Recognition of a TssQ family lipoprotein by a nanobody

An aspartate stands out in a largely helical patch where most of the charged side chains are arginines. The patch belongs to the TssQ family T6SS-associated lipoprotein of Achromobacter insolitus, and it was the site for a designed nanobody. Every structure here was predicted, and every statement about binding was inferred from those predictions, with nothing measured.

The target sequence, possibly one domain of the protein, was: SEVPKYSAGRYGEVIRGVATSDALATSSKAVRIEAYKLQAFSYCVSKYPQLCEDSFARILALDPTFELAPNEAGHPVWGPVFQRARAQATK

The starting nanobody was: DVQLVESGGGVVQPGGSLRLSCVASGYTSSIFLMGWYRQAPGKEREKVAHIYPPDFTDYADSAKGRFTISRDESKNTVYLQMNSLRPEDTAAYYCRASSGFRSRGYWGQGTLVTVSS

Predicted starting complex, target first:
């Protein structure tokens, strides 16, 4: 039988590292935003779209003007999720 | 702000069990990690266990096999089930929550656990 740990490989390590990092907890806003972006990407590609959206919402609460880079914004998985998060943040 | 209130500490004999609870109140939608830390007299505060979305867990070596972290989202509560307690587990136990809004997160005031015969 298939082992779930393959689906949690490198993306799972990003999720854990961002969630549990003491160094990140004391980092600048810009560093935290970059980490939360990587966490969002990891949740999205790991098939957790609501957690992905929540991670983007966290970024937007820190910086309401945040935009994905042009080469990131068109991604078929996290692009639409980011647009949903942005729409919720402007309500 | 988020407030964390621990309960369940007490005095127990070696080999015994305790269940700690941590209830989160206030604005909690941005919390993505909860966990338990402990600090024994004269020692640094150390991680015991973390739980983070969706329900992944992470344990200190000293806790593996004896302690279990869990949560009940409907009650905004995280638990630490502590079995096979030893005198070395004697410490103040603190609940922690992490969010993207505060770099250091939120801490409870702690609950005391004493393991002695």
């Amino acid at each position: 039988s298939e082992v779930p740990k393959y689906s949690a490989g490198r993306y799972g390590e990003v999720i854990r590292g961002v969630a549990t990092s003491d160094a990140l907890a004391t980092s600048s806003k810009a560093v935290r935003i970059e980490a939360y972006k990587l966490q969002a990407f990891s949740y999205c590609v790991s098939k957790y779209p609501q957690l992905c959206e929540d991670s983007f919402a966290r970024i937007l609460a820190l910086d309401p003007t945040f935009e994905l880079a042009p080469n990131e914004a068109g991604h078929p998985v996290w692009g639409p999720v980011f647009q949903r998060a942005r729409a919720q943040a402007t309500k | 702000d988020v407030q964390l209130v621990e309960s369940g500490g007490g005095v127990v004999q070696p080999g015994g069990s305790l269940r700690l609870s941590c209830v989160a109140s206030g604005y909690t939608s941005s919390i993505f990690l909860m966990g338990w830390y402990r600090q024994a007299p004269g020692k640094e505060r150390e991680k015991v266990a973390h739980i983070y979305p969706p329900d992944f867990t992470d344990y200190a070596d000293s806790a593996k096999g004896r302690f279990t972290i869990s949560r009940d989202e409907s009650k905004n509560t995280v638990y630490l089930q502590m079995n096979s307690l030893r005198p070395e587990d004697t410490a103040a136990y603190y609940c922690r929550a992490s969010s993207g809004f505060r770099s250091r997160g939120y801490w409870g005031q702690g609950t005391l656990v004493t393991v002695s015969s």

Residues are numbered sequentially along each chain, without an antibody numbering scheme. Each trial altered the parent, meaning the best design up to that point, and was compared with it.

In the starting model, the nanobody's Tyr52 in CDR2 lay across target Ile15, Arg16, Ala19 and Thr20, while its Leu33 and His50 also met Thr20. Binder Pro53 and Pro54 rested on target Leu51, and Phe32 in CDR1 lay against target Ala19 and Arg58. CDR3 touched target Ala25 and Ala61.

Trial 1, Asp58His in CDR2, was predicted to diminish binding sharply. The binder's aspartate had formed a salt bridge with target Arg16, and the variant could not be placed on the target with confidence. Histidine is mostly neutral and bulkier, so it was probably a poor neighbour for that arginine.

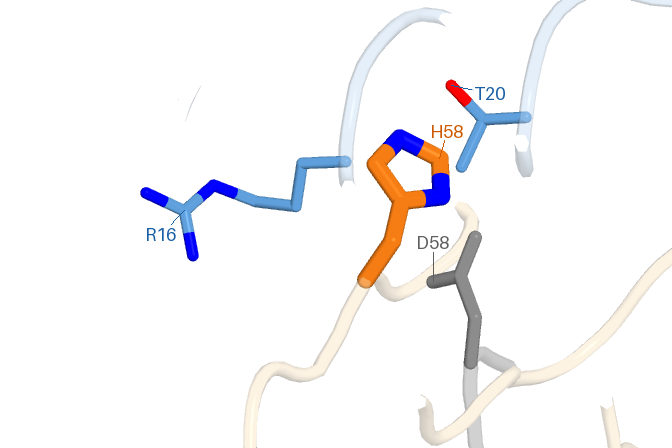
Asp58His near target Arg16 and Thr20, with the old side chain gray, the new one orange and target residues blue. Only one of the repeated predictions is pictured each time, with dashes for its possible hydrogen bonds; some don't hold up in repeat predictions, and the text doesn't count them.

In trial 2, Phe32Gln + Pro53Trp + Ser103Tyr, the modelled interface deteriorated greatly. The parent's Phe32 had covered target Ala19 and Arg58, Pro53 had combined packing on Leu51 with a backbone hydrogen bond to Tyr43, and Ser103 in CDR3 had touched Ala25. No reliable pose remained. Two large rings replacing small residues may have crowded the interface, although no single substitution could be blamed.

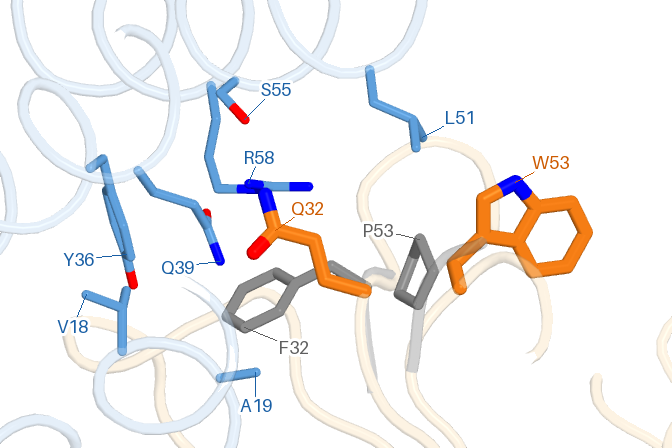
Phe32Gln and Pro53Trp laid onto the parent's pose, near target Ala19, Gln39, Leu51 and Arg58.

Trial 3, Phe32Leu + Tyr52His + Arg102Glu, gave a design predicted to bind far worse. Its position on the target was uncertain. Arg102 in CDR3 had made no lasting contact, so suspicion fell on the two aromatic residues, whose smaller replacements would offer less surface to the target around Ala19.

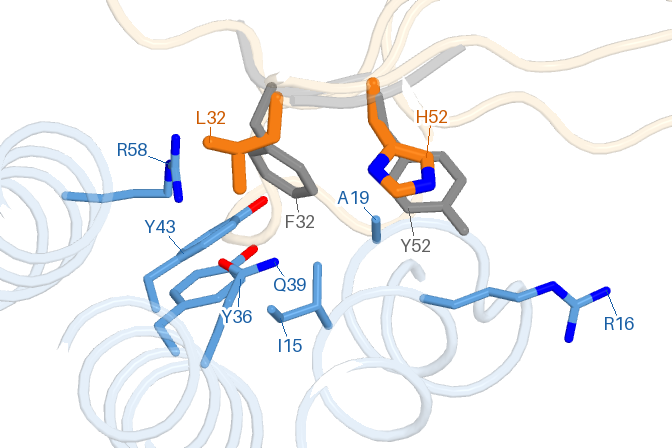
Tyr52His and Phe32Leu laid onto the parent's pose, near target Ile15, Arg16, Ala19 and Arg58.

With Ser98Arg + Arg102Glu + Ser103Arg in trial 4, all in CDR3, the modelled interaction got stronger. Ser98 had made no stable contact, whereas Arg98 formed a salt bridge with target Asp22, donated a hydrogen bond to the backbone of Ala19 and lay against Ala25. Arg103 exchanged the serine's contact with Ala25 for hydrogen bonds to the backbone of target Thr26 and Ser27, despite coming close to the like charge of target Arg32. Glu102 stayed out of contact. The reach of the new arginines plausibly explained the gain, but the substitutions were not separated, and all three passed into the new parent.

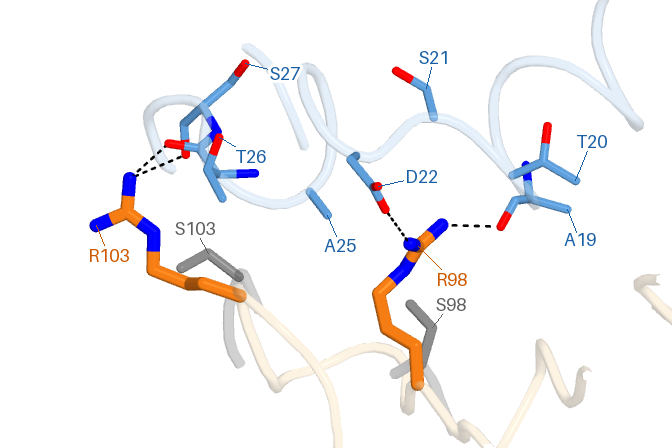
Ser98Arg and Ser103Arg beside target Ala19, Asp22, Ala25, Thr26 and Ser27.

Trial 5, Arg98Thr, was predicted to be very harmful. Without the binder arginine that had engaged target Asp22, Ala19 and Ala25, no dependable pose was found. Threonine is short and uncharged, which suggested that this position needed arginine's length, its charge or both.

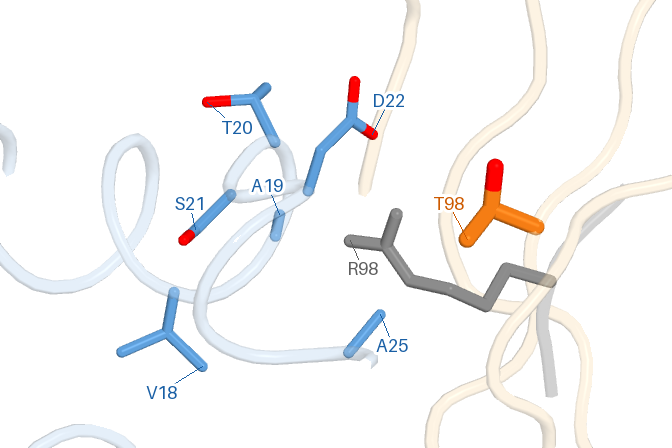
Arg98Thr beside target Ala19, Asp22 and Ala25.

Under Phe32Asp + Asp58Ile in trial 6, the modelled interaction became much weaker. In this parent, binder Phe32 lay against target Arg58, and binder Asp58 only grazed target Arg16 and Thr20. An aspartate at 32 might have been expected to pair with the target's arginine, but the complex was too uncertain to show any contact. Either the lost ring or the branched, nonpolar residue at 58 could have been responsible.

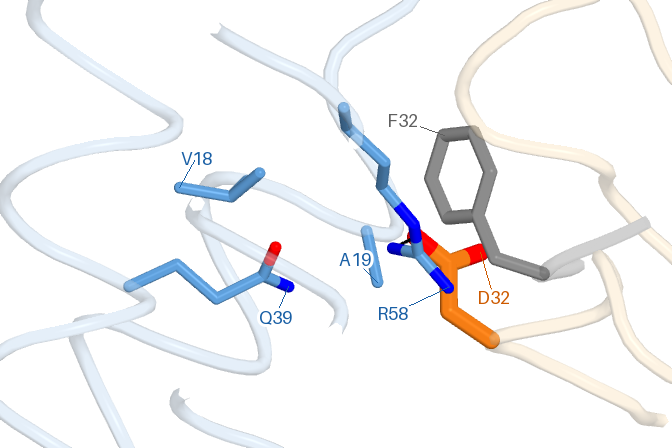
Phe32Asp near target Ala19, Gln39 and Arg58.

Trial 7, Phe32Arg, was predicted to boost binding. The new side chain still lay along target Arg58, and it added hydrogen bonds to Gln39 and Ser55 and a salt bridge with Asp54. These polar partners apparently outweighed the repulsion between the two arginines. The variant became the parent.

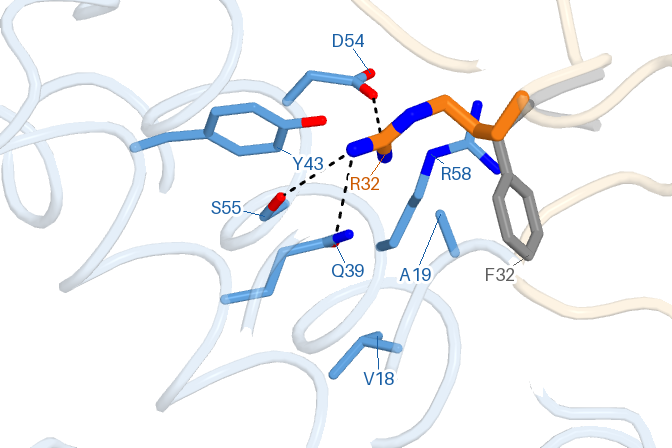
Phe32Arg among target Gln39, Asp54, Ser55 and Arg58.

Trial 8, Arg32Pro + Tyr52Arg + Arg103Glu, made the modelled interface deteriorate severely. No trustworthy pose survived. Proline could not reproduce the polar network of binder Arg32, an arginine at 52 would bring positive charge to where the tyrosine had lain against target Arg16, and glutamate could not donate hydrogen bonds to the backbone of target Thr26 and Ser27. Any of these might have sufficed.

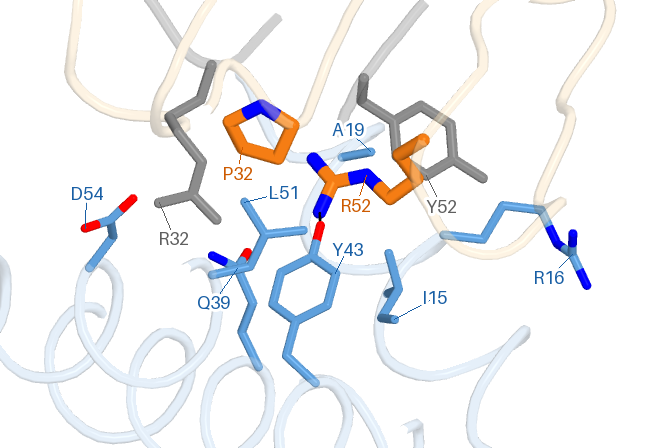
Tyr52Arg and Arg32Pro near target Ile15, Arg16, Ala19, Gln39 and Asp54.

The design in trial 9, Arg32Lys + Gly100Tyr, was predicted to bind worse. Lysine kept the charge but only brushed target Asp54, and the hydrogen bonds to Gln39 and Ser55 disappeared. In CDR3, Tyr100 leaned on target Arg58 in place of the glycine's backbone hydrogen bond to Tyr36. The new packing seemingly did not repay the lost polar contacts.

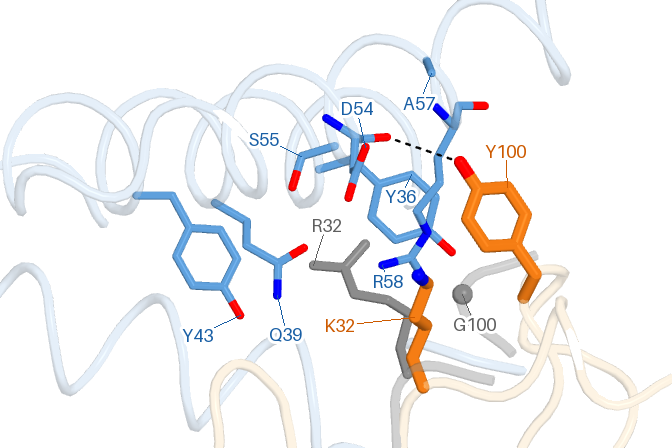
Gly100Tyr and Arg32Lys near target Tyr36, Gln39, Asp54, Ser55 and Arg58.

In trial 10, Pro53Tyr + Arg103Glu was predicted to diminish binding greatly. Tyr53 kept the backbone hydrogen bond to target Tyr43, which needs no particular side chain, but lost the proline's packing on Leu51. Glu103 gave up the bonds to target Thr26 and Ser27 and found no regular partner, even with target Arg32 in the vicinity. Binder Asp58 regained its salt bridge with target Arg16, but this did not compensate.

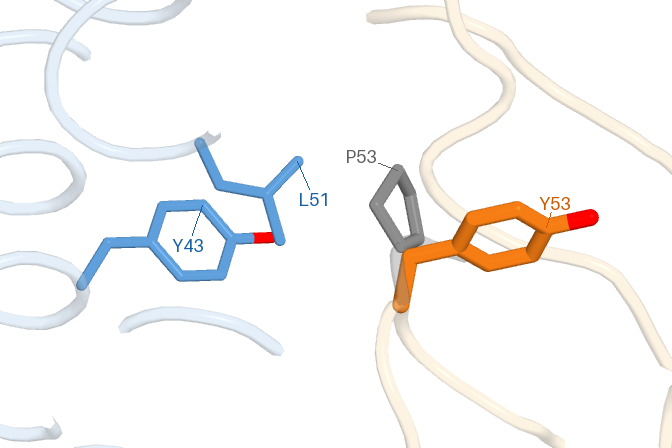
Pro53Tyr beside target Tyr43 and Leu51.

With Arg96Gln in trial 11, the modelled interaction got weaker. Arg96 in CDR3 had formed its own salt bridge with target Asp22, and the neutral glutamine made no persistent contact. Although binder Arg98 gained a hydrogen bond to the backbone of target Thr20, the aspartate appeared to be better served by both arginines together.

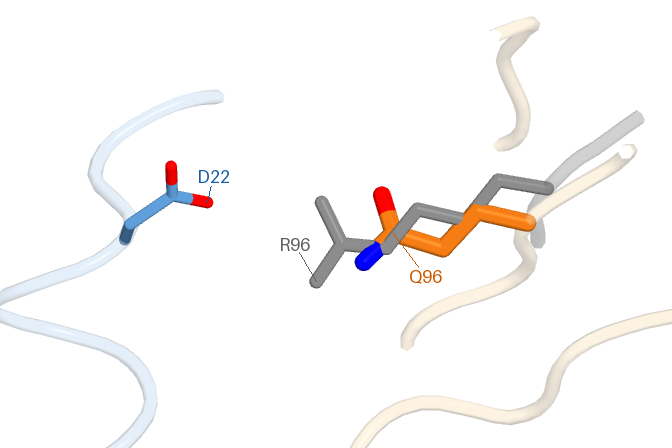
Arg96Gln beside target Asp22.

Trial 12, Leu33Phe + Asp58Glu + Arg98Lys, was predicted to be highly harmful. Each substitution kept the general character of its residue, yet the binder could no longer be placed reliably. Leu33 in CDR1 had fitted against target Thr20, and Asp58 against Arg16, and both grew larger. Lysine lacks the forked guanidinium group with which Arg98 had engaged target Asp22 and the backbone of Ala19 and Ser21. The share of each change was unknown.

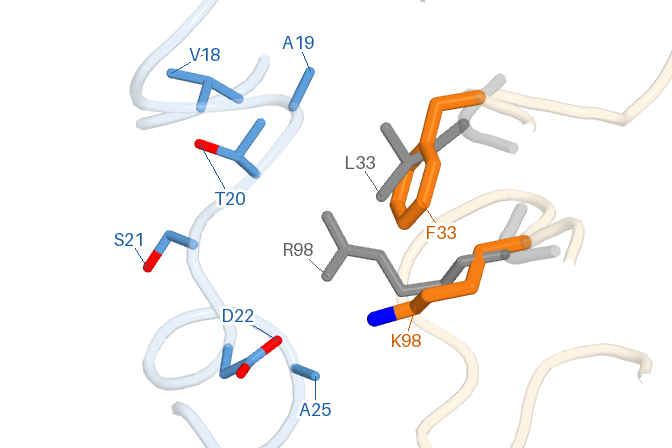
Arg98Lys and Leu33Phe near target Ala19, Thr20, Ser21 and Asp22.

Trial 13, Tyr52Leu + Arg98Glu + Arg103Ser, likewise produced a design predicted to bind much worse. With no settled pose, only the parent's contacts offered an explanation. Glutamate at 98 would face the like charge of target Asp22, leucine would cover less of the helix from Ile15 to Thr20, and serine was probably too short to reach the backbone of Thr26 and Ser27.

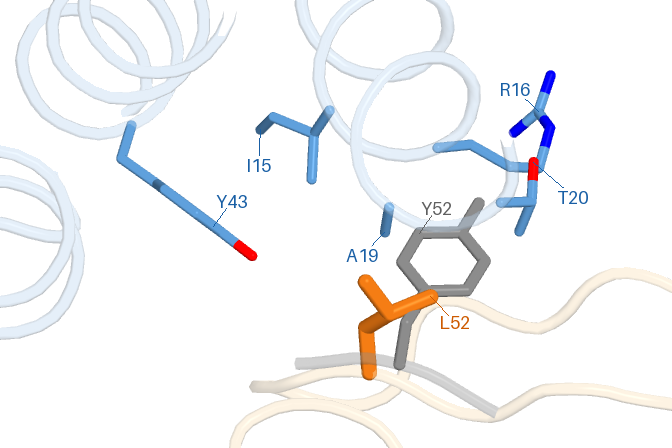
Tyr52Leu against target Ile15, Arg16, Ala19 and Thr20.

In trial 14, Arg32Phe + Gly100Asp, the modelled interface improved. The restored phenylalanine surrendered the polar bonds to target Gln39, Asp54 and Ser55 and packed against Ala19 and Arg58. Asp100 traded the glycine's backbone bond to target Tyr36 for a salt bridge with Arg58, which now had an opposite charge beside it instead of a like one. Binder Arg98 gained a hydrogen bond to the backbone of target Thr20, and Arg103 settled on Ala25 and bonded to its backbone. This design differed from that of trial 4 only by Gly100Asp and surpassed it, so the aspartate was predicted to be helpful alongside Phe32. Both substitutions were carried forward.

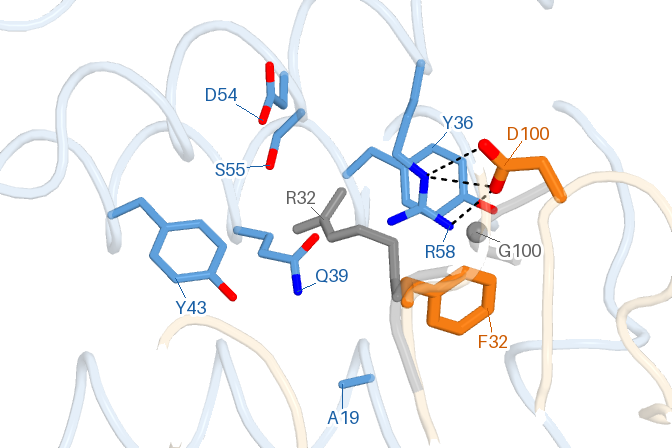
Arg32Phe and Gly100Asp near target Ala19, Tyr36, Asp54 and Arg58.

Trial 15, Arg103Trp, made the modelled interaction far weaker. Tryptophan kept the packing on target Ala25 and Arg32, added Tyr36 and removed a repulsion, but it lost the hydrogen bond to the backbone of Ala25. Binder Arg98 also shifted, leaving target Ala25 and moving a backbone hydrogen bond from Thr20 to Ser21. The bulky ring may have disturbed its neighbour, though these changes only partly accounted for so large a loss.

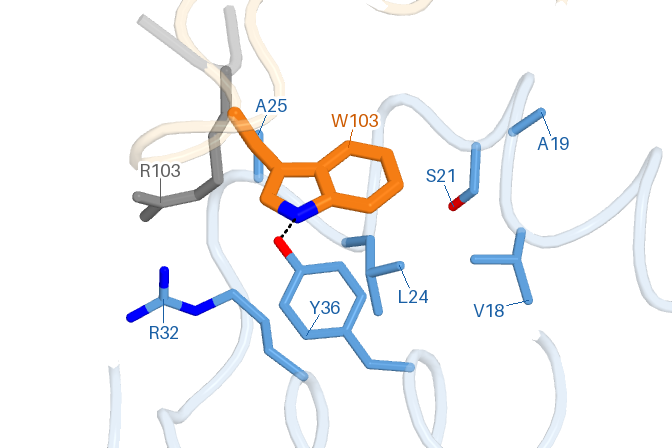
Arg103Trp near target Ser21, Ala25, Arg32 and Tyr36.

For trial 16, Leu33Ile + Tyr52Ser + Pro54Leu, the modelled interface deteriorated markedly. The prediction gave no credible arrangement of the chains. Serine would leave bare much of the helix that Tyr52 had covered, while the other substitutions reshaped the contact of Leu33 with target Thr20 and those of Pro54 with Tyr48 and Leu51. Removing the proline may also have loosened CDR2.

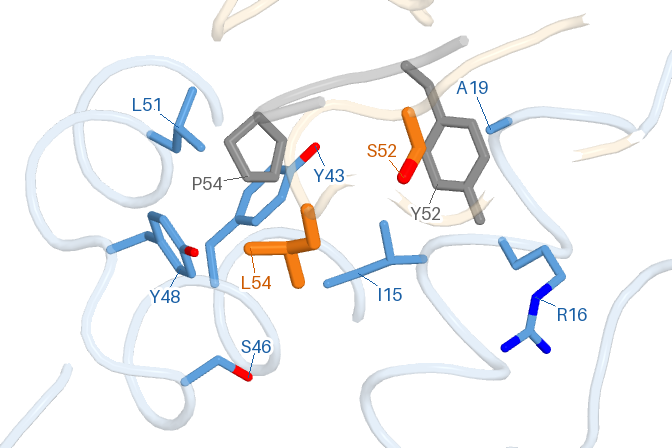
Pro54Leu and Tyr52Ser near target Ile15, Arg16, Ala19, Tyr48 and Leu51.

Trial 17, Tyr52Phe + Phe56Leu + Arg98Tyr, was predicted to diminish binding steeply. Again the pose was indeterminate. Position 52 lost only a hydroxyl, and binder Phe56 in CDR2 lost the ring that had lain against target Ile15 and Tyr48. Tyrosine at 98 could not form the salt bridge with target Asp22, a likely cause given trial 5, though not one isolated here.

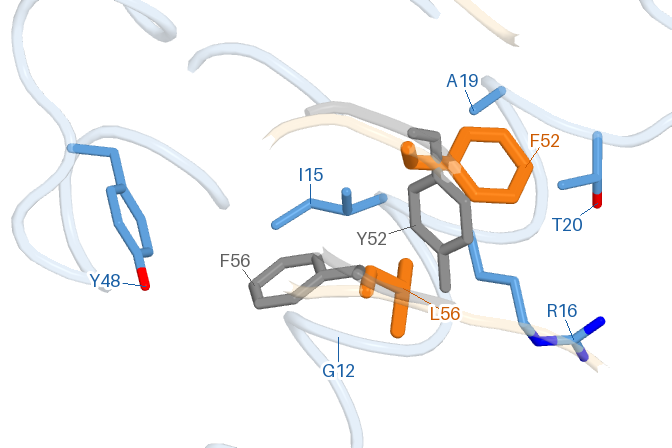
Tyr52Phe and Phe56Leu laid onto the parent's pose, near target Ile15, Arg16, Thr20 and Tyr48.

The best design was therefore that of trial 14, which carried Ser98Arg + Gly100Asp + Arg102Glu + Ser103Arg relative to the start. It had a confidently modelled interface and was predicted to bind far better than the starting nanobody.

Its sequence was: DVQLVESGGGVVQPGGSLRLSCVASGYTSSIFLMGWYRQAPGKEREKVAHIYPPDFTDYADSAKGRFTISRDESKNTVYLQMNSLRPEDTAAYYCRARSDFERRGYWGQGTLVTVSS

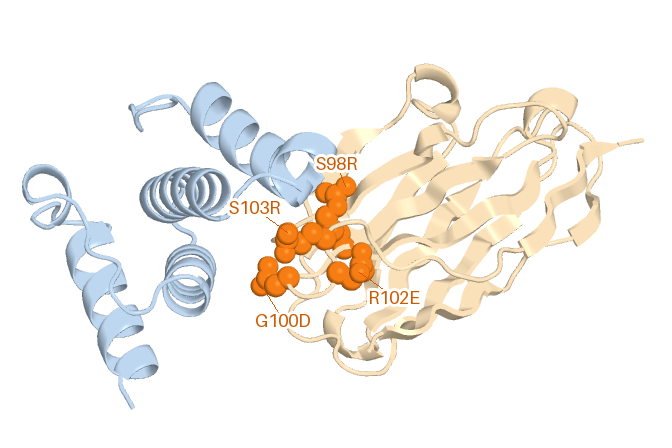
The final complex, with the target pale blue, the binder pale orange and the side chains that differ from the start shown as orange spheres.

The predictions favored a binder that answered this target's charges from CDR3. Target Asp22 was best met by arginines at binder positions 96 and 98, the latter also bonding to the backbone of Ala19 and Thr20. Target Arg58 was best met by Asp100 with Phe32 packed alongside, although arginine at 32 was preferred while position 100 remained glycine. Arginine at 103 suited the target backbone around Ala25 despite the nearby target Arg32. Glu102 made no steady contact and had no demonstrated role.

The predictions also favored keeping the original packing surface, with binder Tyr52 across the helix from Ile15 to Thr20, Leu33 on Thr20, Pro53 and Pro54 on Leu51, Phe56 on Ile15 and Tyr48, and Asp58 beside Arg16. Apart from Asp58, these were changed only in combination or evidenced only by shared losses, so their individual importance was less certain. The substitutions to avoid, by the same predictions, were those that removed the positive charges facing target Asp22, put a bulky ring at 103 or placed histidine at binder position 58. Every design that used lysine in place of a contacting arginine was also predicted to bind worse, though always with other changes present.